The target was an N-acetyltransferase family protein from Mycetocola.

Target sequence: MISLRPVRAEDAPGIAAIYDHYVATTTITFDEVPRPVADWEARIARADAAGLPFLVAVETDTNAVLGYAVANPWSDKSAFRYTVEHSIYLDPAAAGQGLGSLLLGALLDASAAAGLRQMIAVITDEGTEASLALHRRFGFTDAGALARVGYKFDRWVGVRFFQREIPQPGA

Starting antibody Fv, numbered sequentially along each chain: VH: EVQLVQSGAEVKKPGASVKVSCKASGYTFTDDLMYWVRQAPGQGLEWIGEILTDSGYTNFNEKFKSRATLTVDTSTSTAYLELSSLRSEDTAVYYCARIGEPDYWGQGTLVTVSS VL: DIQMTQSPSSLSASVGDRVTITCKASQNTFMILAWFQQKPGKAPKGLIRSAWTLQSGVPSRFSGSGSGTDFTLTISSLQPEDFATYYCQQFVSLPLTFGQGTKVEIK

Modelled complex:
């Protein structure tokens, strides 16, 4: 059984394992070096201190991390305080179970509860058709593109931006 | 002004195929998610599937997956639904739609399947 | 699959009445739910998205509420042009699914 909950420090190894897979094998992230578990522990603590949503999807019997979603500040400047960029990553073995929808929906809800107003998705421009379809269904709209801004695996990769105003309850 | 204009009504025999077109105008056709929905006479709405107009990536309702094909022609800004192995229960109005803010629907295409 | 169940399936009301239509999902849809209006012989028209957000050009007498599994569409003062069938739709999980519809008829 799969459940969603706020991240705990004990989830850091599972999160690191998921992220490091994508670092090593994809352009979904432009990181090229694995992040240590301690770095993830610090990121979890900072998100909690800032009141920013950081969620995990877990297998309830084992507490295995199947995916995570986090809302990071768009910029450190105070004028951007209501705007976040999401990061959503799934264990590849857990793909095809609708976890992306569950995490994105829950992240939008948690972001609304935290008083956030705008969510940005930054999506690489190769091999991401399922991610694009998901974001369009969730009401994200095209907010532009930058060609050839990342360089990884000896090739240039662009990014696409999608944006959504975060719905507020009882508006 | 965004418009979705669909092809005209069709009458088909069981076992045949039908291809419904949906021509978009008034917006950039690429990077859009086009939905296909049908409505049998006196019945509710049923989602058939969706297609990303840029890449042609599709998702289907499993009920239709073996018989339905969605395609796009970006040079003509036209989306297509093809449904094969038609049965009498496929008699319906077929809609294309861009659901969002704002949403736009085609006028509908009546497909009648009768022996 | 997420099943969407509307209540009532039909109702009769007079101009000026407050009308409430409910939609229940078999699984959590968060706030990713839309409401559509359909008049006979016409394509559906979007009214509400994200459970509460009025589509452009929709009169303010329409409102949506709810989250998770229980959602409500309200027409605060029914007008002659509001006699139609109303559908909810979830956009969270494939296949995308509609409620069975609620027909609003003149009394």
């Amino acid at each position: 059984m799969i459940s969603l909950r706020p991240v705990r420090a004990e989830d850091a190894p599972g999160i690191a394992a998921i992220y490091d897979h994508y670092v090593a094998t994809t352009t979904i992230t432009f990181d090229e070096v694995p992040r240590p578990v301690a770095d993830w522990e610090a990121r979890i603590a900072r998100a909690d201190a800032a009141g920013l949503p950081f969620l995990v999807a877990v297998e309830t019997d084992t507490n295995a991390v199947l995916g995570y979603a986090v809302a990071n500040p768009w910029s450190d400047k105070s004028a951007f305080r209501y705007t976040v960029e999401h990061s959503i990553y799934l264990d590849p073995a857990a793909a095809g179970q609708g976890l992306g929808s569950l995490l994105l929906g829950a992240l939008l809800d948690a972001s609304a509860a935290a008083g956030l107003r705008q969510m940005i998705a930054v999506i690489t421009d190769e091999g991401t058709e399922a991610s694009l379809a998901l974001h369009r269904r969730f009401g994200f709209t095209d907010a532009g593109a930058l060609a050839r801004v990342g360089y990884k695996f000896d090739r240039w990769v662009g990014v696409r931006f999608f944006q959504r105003e975060i719905p507020q309850p009882g508006a | 002004e965004v418009q979705l204009v669909q092809s005209g009504a069709e009458v088909k025999k069981p076992g045949a195929s039908v291809k419904v077109s949906c021509k978009a105008s008034g917006y950039t056709f690429t990077d859009d998610l086009m939905y296909w929905v049908r409505q049998a006479p006196g019945q509710g709405l049923e989602w058939i599937g969706e297609i990303l107009t840029d890449s042609g990536y599709t998702n289907f309702n499993e009920k239709f997956k073996s018989r339905a094909t969605l395609t796009v022609d970006t040079s003509t800004s036209t989306a297509y639904l093809e449904l094969s192995s038609l049965r009498s229960e496929d008699t319906a109005v077929y809609y294309c739609a861009r659901i969002g803010e704002p949403d736009y629907w085609g006028q509908g295409t009546l497909v009648t399947v009768s022996s | 699959d997420i099943q969407m169940t509307q209540s009532p399936s039909s109702l009769s009301a007079s101009v000026g009445d407050r009308v409430t239509i409910t939609c229940k999902a078999s699984q959590n849809t968060f706030m990713i739910l839309a409401w559509f209006q359909q008049k006979p012989g016409k394509a559906p028209k979007g009214l509400i998205r994200s459970a509460w957000t009025l589509q452009s050009g929709v009169p303010s007498r329409f409102s949506g509420s709810g989250s998770g599994t229980d959602f409500t569409l309200t027409i605060s003062s029914l007008q002659p042009e509001d006699f139609a069938t109303y559908y909810c739709q979830q956009f969270v999980s494939l296949p995308l699914t509609f409620g069975q519809g609620t027909k609003v008829e003149i009394k």

All structures and effects on binding below were computed, so they are plausible estimates rather than measurements.

The first mutant changed light I to Y at position 32 and light L to W at position 94, which had rested against target F138 and R137, respectively. Following these changes, predicted binding was greatly reduced. No reliable pose emerged, so the starting design remained the parent. Either larger ring may have crowded its site.

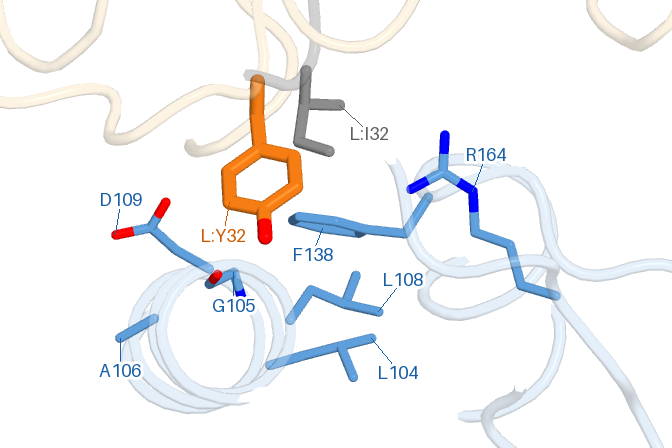
Light I to Y at position 32 near target G105 and F138, with the old side chain gray, the new one orange and target residues blue. Only one of the repeated predictions is pictured each time, with dashes for its possible hydrogen bonds; the text follows the consensus of the predictions, so the two can differ.

Next came heavy S to T at position 55 and heavy Y to P at position 57. The serine had grazed target E129, while the tyrosine covered E129, A130 and A133. The modelled interface was much less stable, with no dependable placement. Proline removes the broad ring and constrains the backbone, making it the likelier, though unproven, cause.

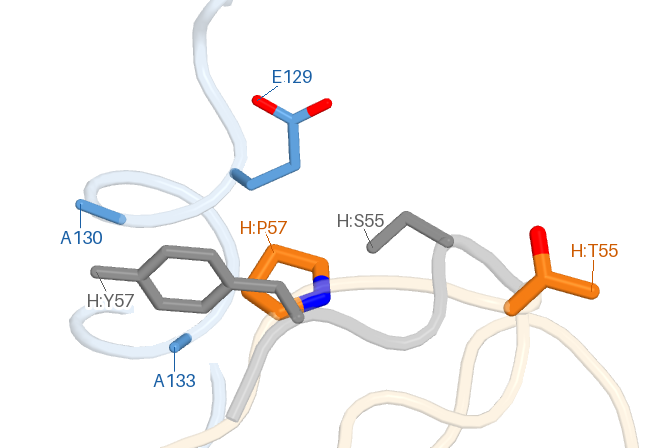
Heavy S to T at position 55 and Y to P at position 57, overlaid on the parent's pose near target E129, A130 and A133.

Another mutant combined heavy L to V at position 52, light F to Y at position 30 and light W to F at position 52. The leucine had touched target E129 and A133, the phenylalanine L102, G105, A106 and D109, and the tryptophan P167, Q168 and P169. Basically, the combination pushed predicted binding far downward, leaving the pose uncertain. Two side chains shrank and one gained a hydroxyl, and their effects could not be separated.

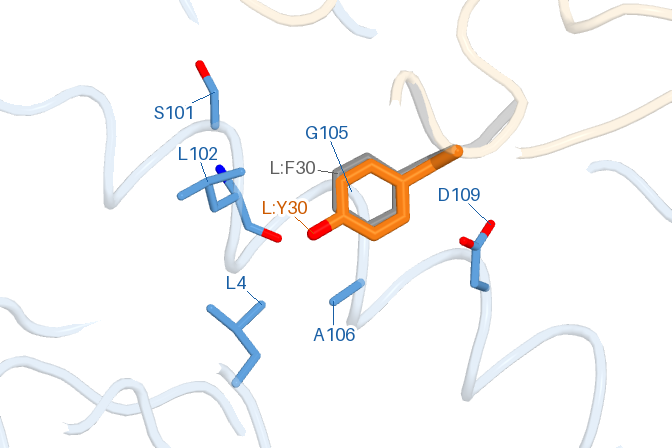
Light F to Y at position 30, overlaid on the parent's pose near target L102, G105, A106 and D109.

Light F to Y at position 30 was then paired with light F to Y at position 91, where the ring had only brushed target R137 and F138. Following this pair, computed binding fell sharply, again without a trustworthy pose. The shared change at position 30 suggested that a hydroxyl fitted poorly against the target helix, although it was never tested alone.

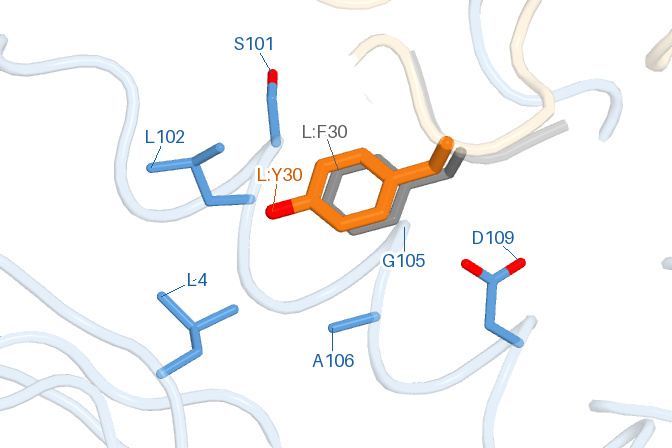
Light F to Y at position 30, superimposed on the parent's pose beside target G105, A106 and D109.

The next changes were heavy D to S at position 32, light V to T at position 92 and light L to F at position 94. The aspartate had skimmed target R136, the valine had touched F138 and hydrogen-bonded through its backbone to S101, and the leucine had lain against R137. The interface was predicted to be less stable, and its geometry was unresolved. Added polarity at 92 or added bulk at 94 could have been responsible.

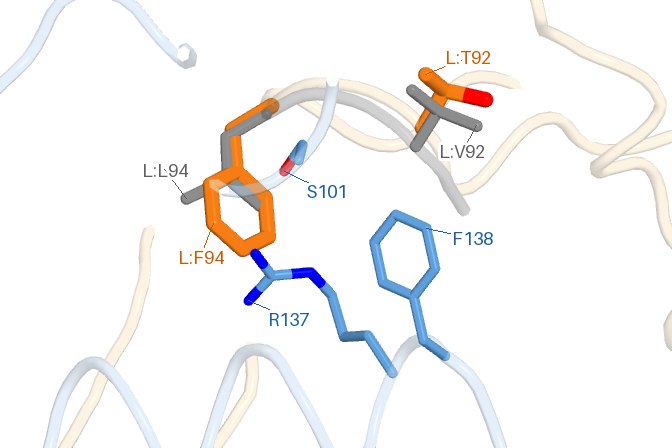
Light V to T at position 92 and L to F at position 94, overlaid on the parent's pose near target S101, R137 and F138.

Heavy D to R at position 31 came with light V to I at position 92 and light L to V at position 96. The aspartate had formed a salt bridge with target R160 but sat near the similarly charged D142. The valine had met target S101 and F138, and the leucine R137. Together, these changes pushed predicted binding far upward, and this mutant became the parent.

Heavy R31 bridged to target D142 and made a backbone hydrogen bond to R136, though it now lay near the positive R160. Light I92 lost the S101 bond but contacted target L102 and F138, while light V96 scarcely reached R137. Heavy L52 also gained target L132, and light I32 gained G105. Better polar pairing and fuller hydrophobic packing may both have contributed.

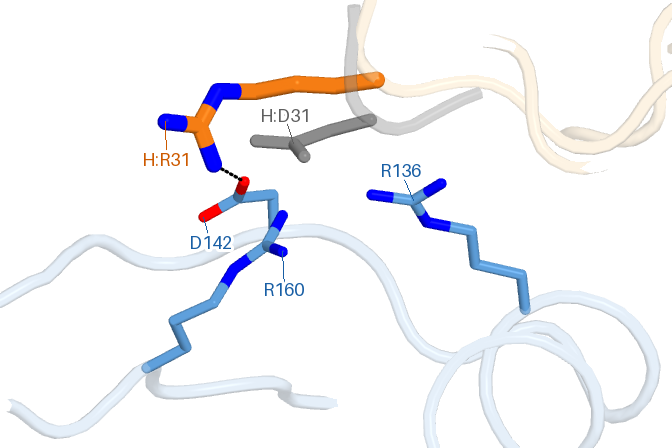
Heavy D to R at position 31 with target R136, D142 and R160.

Light F to N at position 30 replaced the ring lying over target G105, A106 and D109. Following this single change, predicted binding was severely reduced, with no convincing pose. Glycine and alanine leave a flat patch on a helix, which a phenyl ring probably covered far better than a small polar amide could.

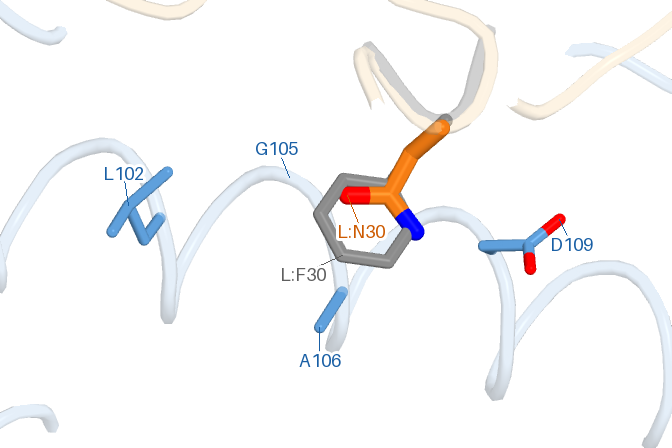
Light F to N at position 30 near target G105, A106 and D109.

Light S to L at position 93 altered a residue with no consistent target contact. The modelled interface was much more stable, and the change was carried forward. The leucine reached target G98 and L102, apparently extending the hydrophobic patch beside light I92.

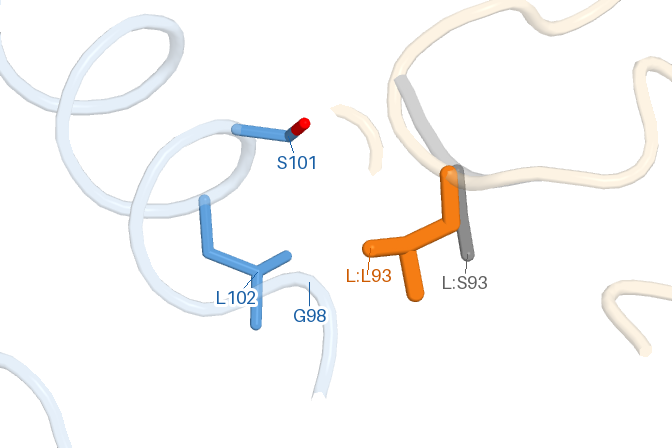
Light S to L at position 93 with target G98 and L102.

Heavy D to E at position 54 was combined with light F to Y at position 91. In this parent, the aspartate barely reached target R160, and the phenylalanine leaned on R137 and F138. Basically, the pair pushed computed binding upward, and both changes were kept. Heavy E54 formed salt bridges with target R136 and R160, while light Y91 retained only R137. Glutamate's extra reach was a plausible explanation, though it was not isolated.

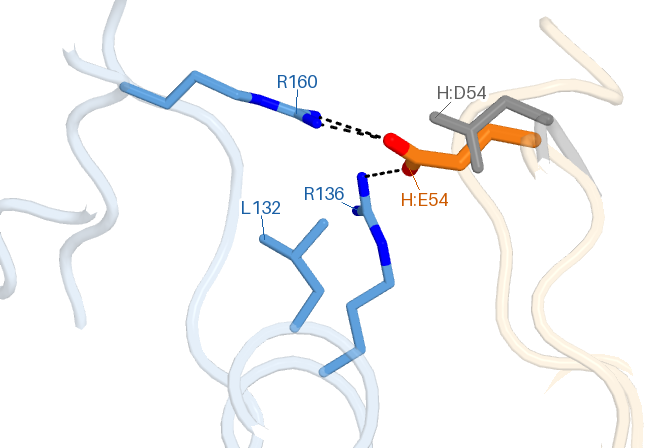
Heavy D to E at position 54 with target R136 and R160.

Heavy L to I at position 52 accompanied light I to V at position 92. The leucine had contacted target E129, L132 and A133, and the isoleucine L102 and F138. Following these changes, predicted binding was reduced. Heavy I52 lost target E129, light V92 only grazed its neighbors, and the bridge from heavy E54 to target R136 disappeared. Looser packing at either site could have explained the decline.

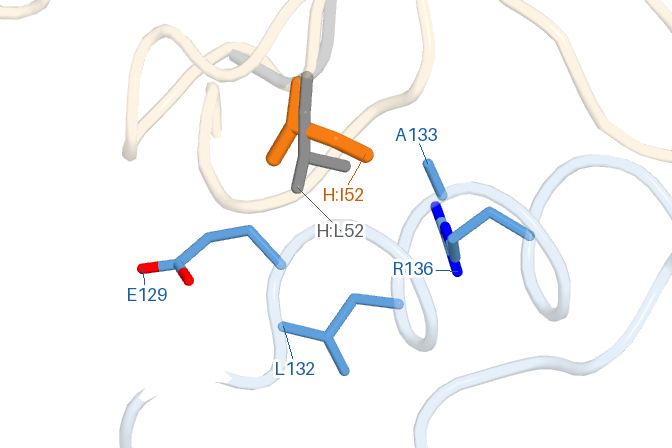
Heavy L to I at position 52 with target E129, L132 and A133.

Heavy R to Y at position 31 replaced the residue bonded to target D142 and R136. The predicted interface was about as stable as before, and the parent was retained. Tyrosine preserved the backbone bond to R136 and lay against R160. That packing may have offset the lost D142 salt bridge, so a positive charge seemed dispensable here.

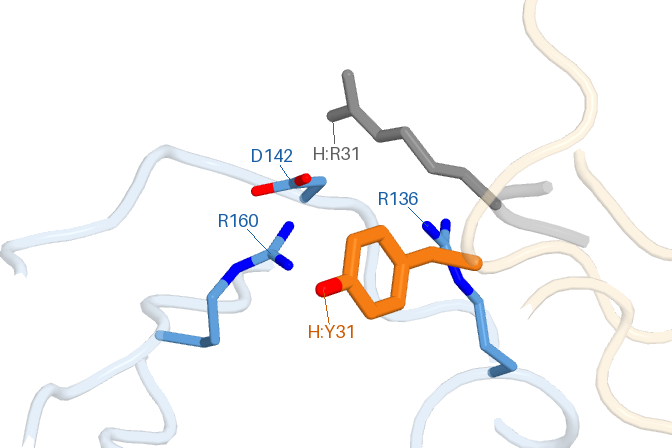
Heavy R to Y at position 31 with target R136, D142 and R160.

Light Y to R at position 91 exchanged a ring resting on target R137. Basically, this pushed predicted binding downward. The arginine still touched R137, possibly at an electrostatic cost. Elsewhere, light S50 lost target P167, and light M31 traded packing on D109 for a backbone hydrogen bond.

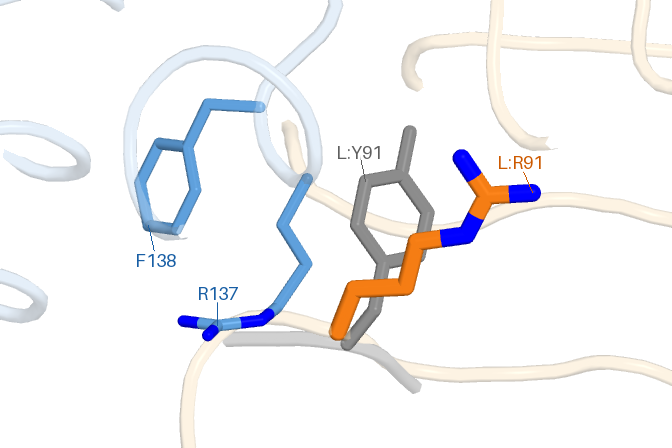
Light Y to R at position 91 with target R137 and F138.

Heavy L to I at position 52 returned alongside heavy S to F at position 55. The leucine had spanned target E129, L132 and A133, while the serine just reached E129. Following these changes, computed binding was essentially unaltered, and neither was kept. Heavy I52 contacted target A133 and R136, and heavy F55 took over E129 and L132, perhaps compensating. Heavy E54 again lost its bridge to target R136.

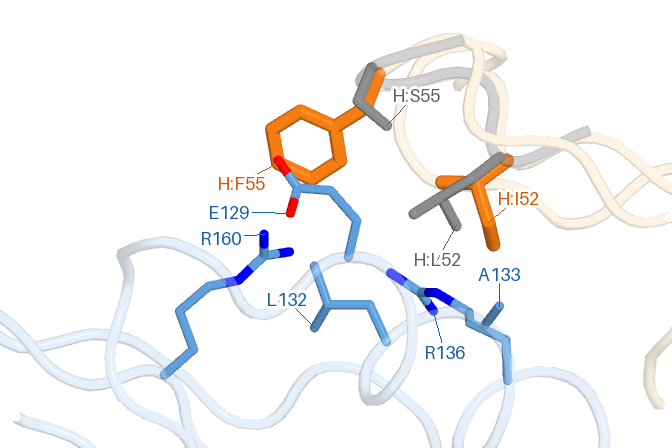
Heavy L to I at position 52 and S to F at position 55 with target E129, L132, A133 and R136.

Light I to L at position 92 varied the side chain against target L102 and F138. The modelled interface was about equally stable, so isoleucine stayed. Leucine kept both contacts, suggesting that hydrophobic bulk mattered more than branching.

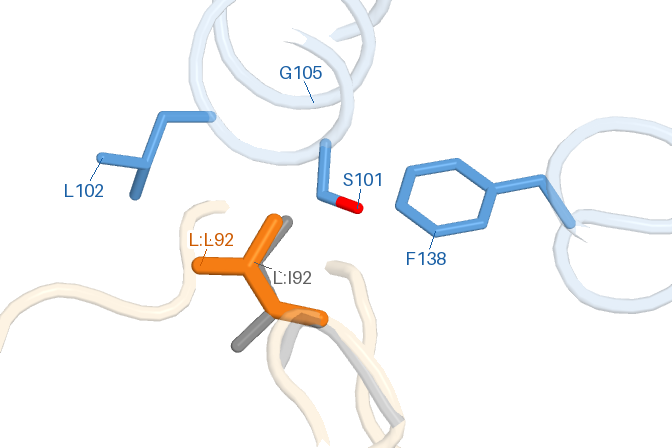
Light I to L at position 92 with target L102 and F138.

Heavy E to K at position 50 was joined by light V to Y at position 96. The glutamate had formed a salt bridge with target R137, which the valine barely contacted. This combination pushed predicted binding far downward, and no credible pose remained. Lysine presumably turned attraction into repulsion, although tyrosine might also have crowded the site.

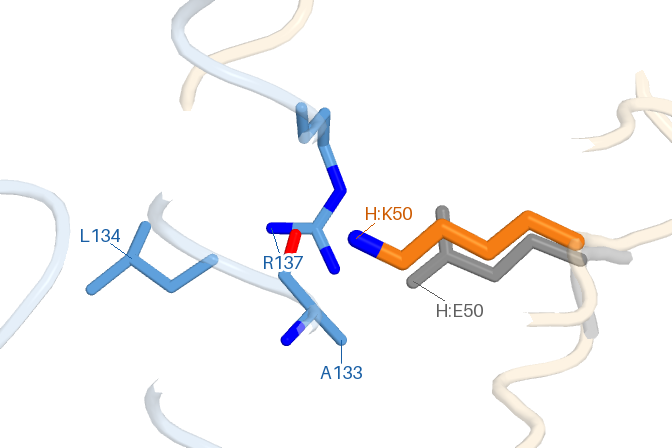
Heavy E to K at position 50, overlaid on the parent's pose near target R137.

Light F to L at position 30 was tried with light L to N at position 93. The phenylalanine had covered target G105, A106 and D109, and the leucine G98 and L102. Following these changes, predicted binding was greatly reduced. Light L30 missed target D109, and light N93 only skimmed G98. Light I92 exchanged target F138 for a backbone bond to S101, and heavy E54 lost R136. Thinner hydrophobic coverage was the likely cause.

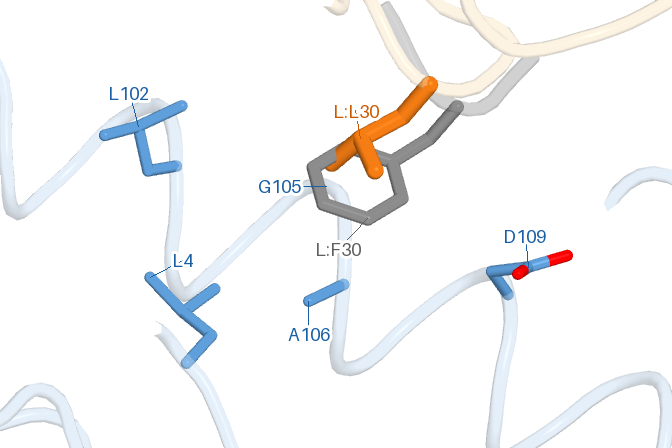
Light F to L at position 30 with target G105, A106 and D109.

The best design therefore carried heavy R31 and E54 with light Y91, I92, L93 and V96. Its interface was modelled with confidence, and its predicted binding far exceeded that of the start.

Final sequence: VH: EVQLVQSGAEVKKPGASVKVSCKASGYTFTRDLMYWVRQAPGQGLEWIGEILTESGYTNFNEKFKSRATLTVDTSTSTAYLELSSLRSEDTAVYYCARIGEPDYWGQGTLVTVSS VL: DIQMTQSPSSLSASVGDRVTITCKASQNTFMILAWFQQKPGKAPKGLIRSAWTLQSGVPSRFSGSGSGTDFTLTISSLQPEDFATYYCQQYILLPVTFGQGTKVEIK

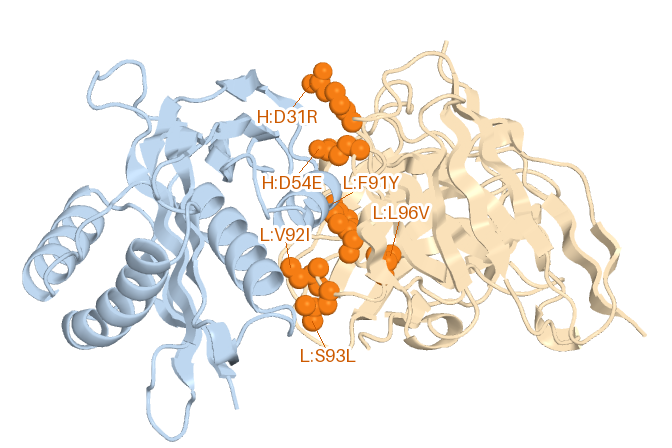
The final complex, with the target pale blue, the binder pale orange and the changed side chains as orange spheres.

Overall, the predictions favored hydrophobic coverage of target G98, L102, G105, A106 and F138, using F at light 30, I or L at light 92 and L at light 93. They favored acidic partners for the target's arginines, with heavy E50 facing R137 and heavy E54 reaching R136 and R160. Heavy 31 accepted R or Y, and light 91 preferred a ring to arginine. Heavy L52 and Y57 covered the target helix around A133, while light W52 covered the loop at P167 to P169.

The predictions argued most clearly against a small polar residue at light 30 and added positive charge beside target R137. Larger rings at light 32, 94 and 96 and proline at heavy 57 also looked unfavorable, though each was tested only alongside other changes.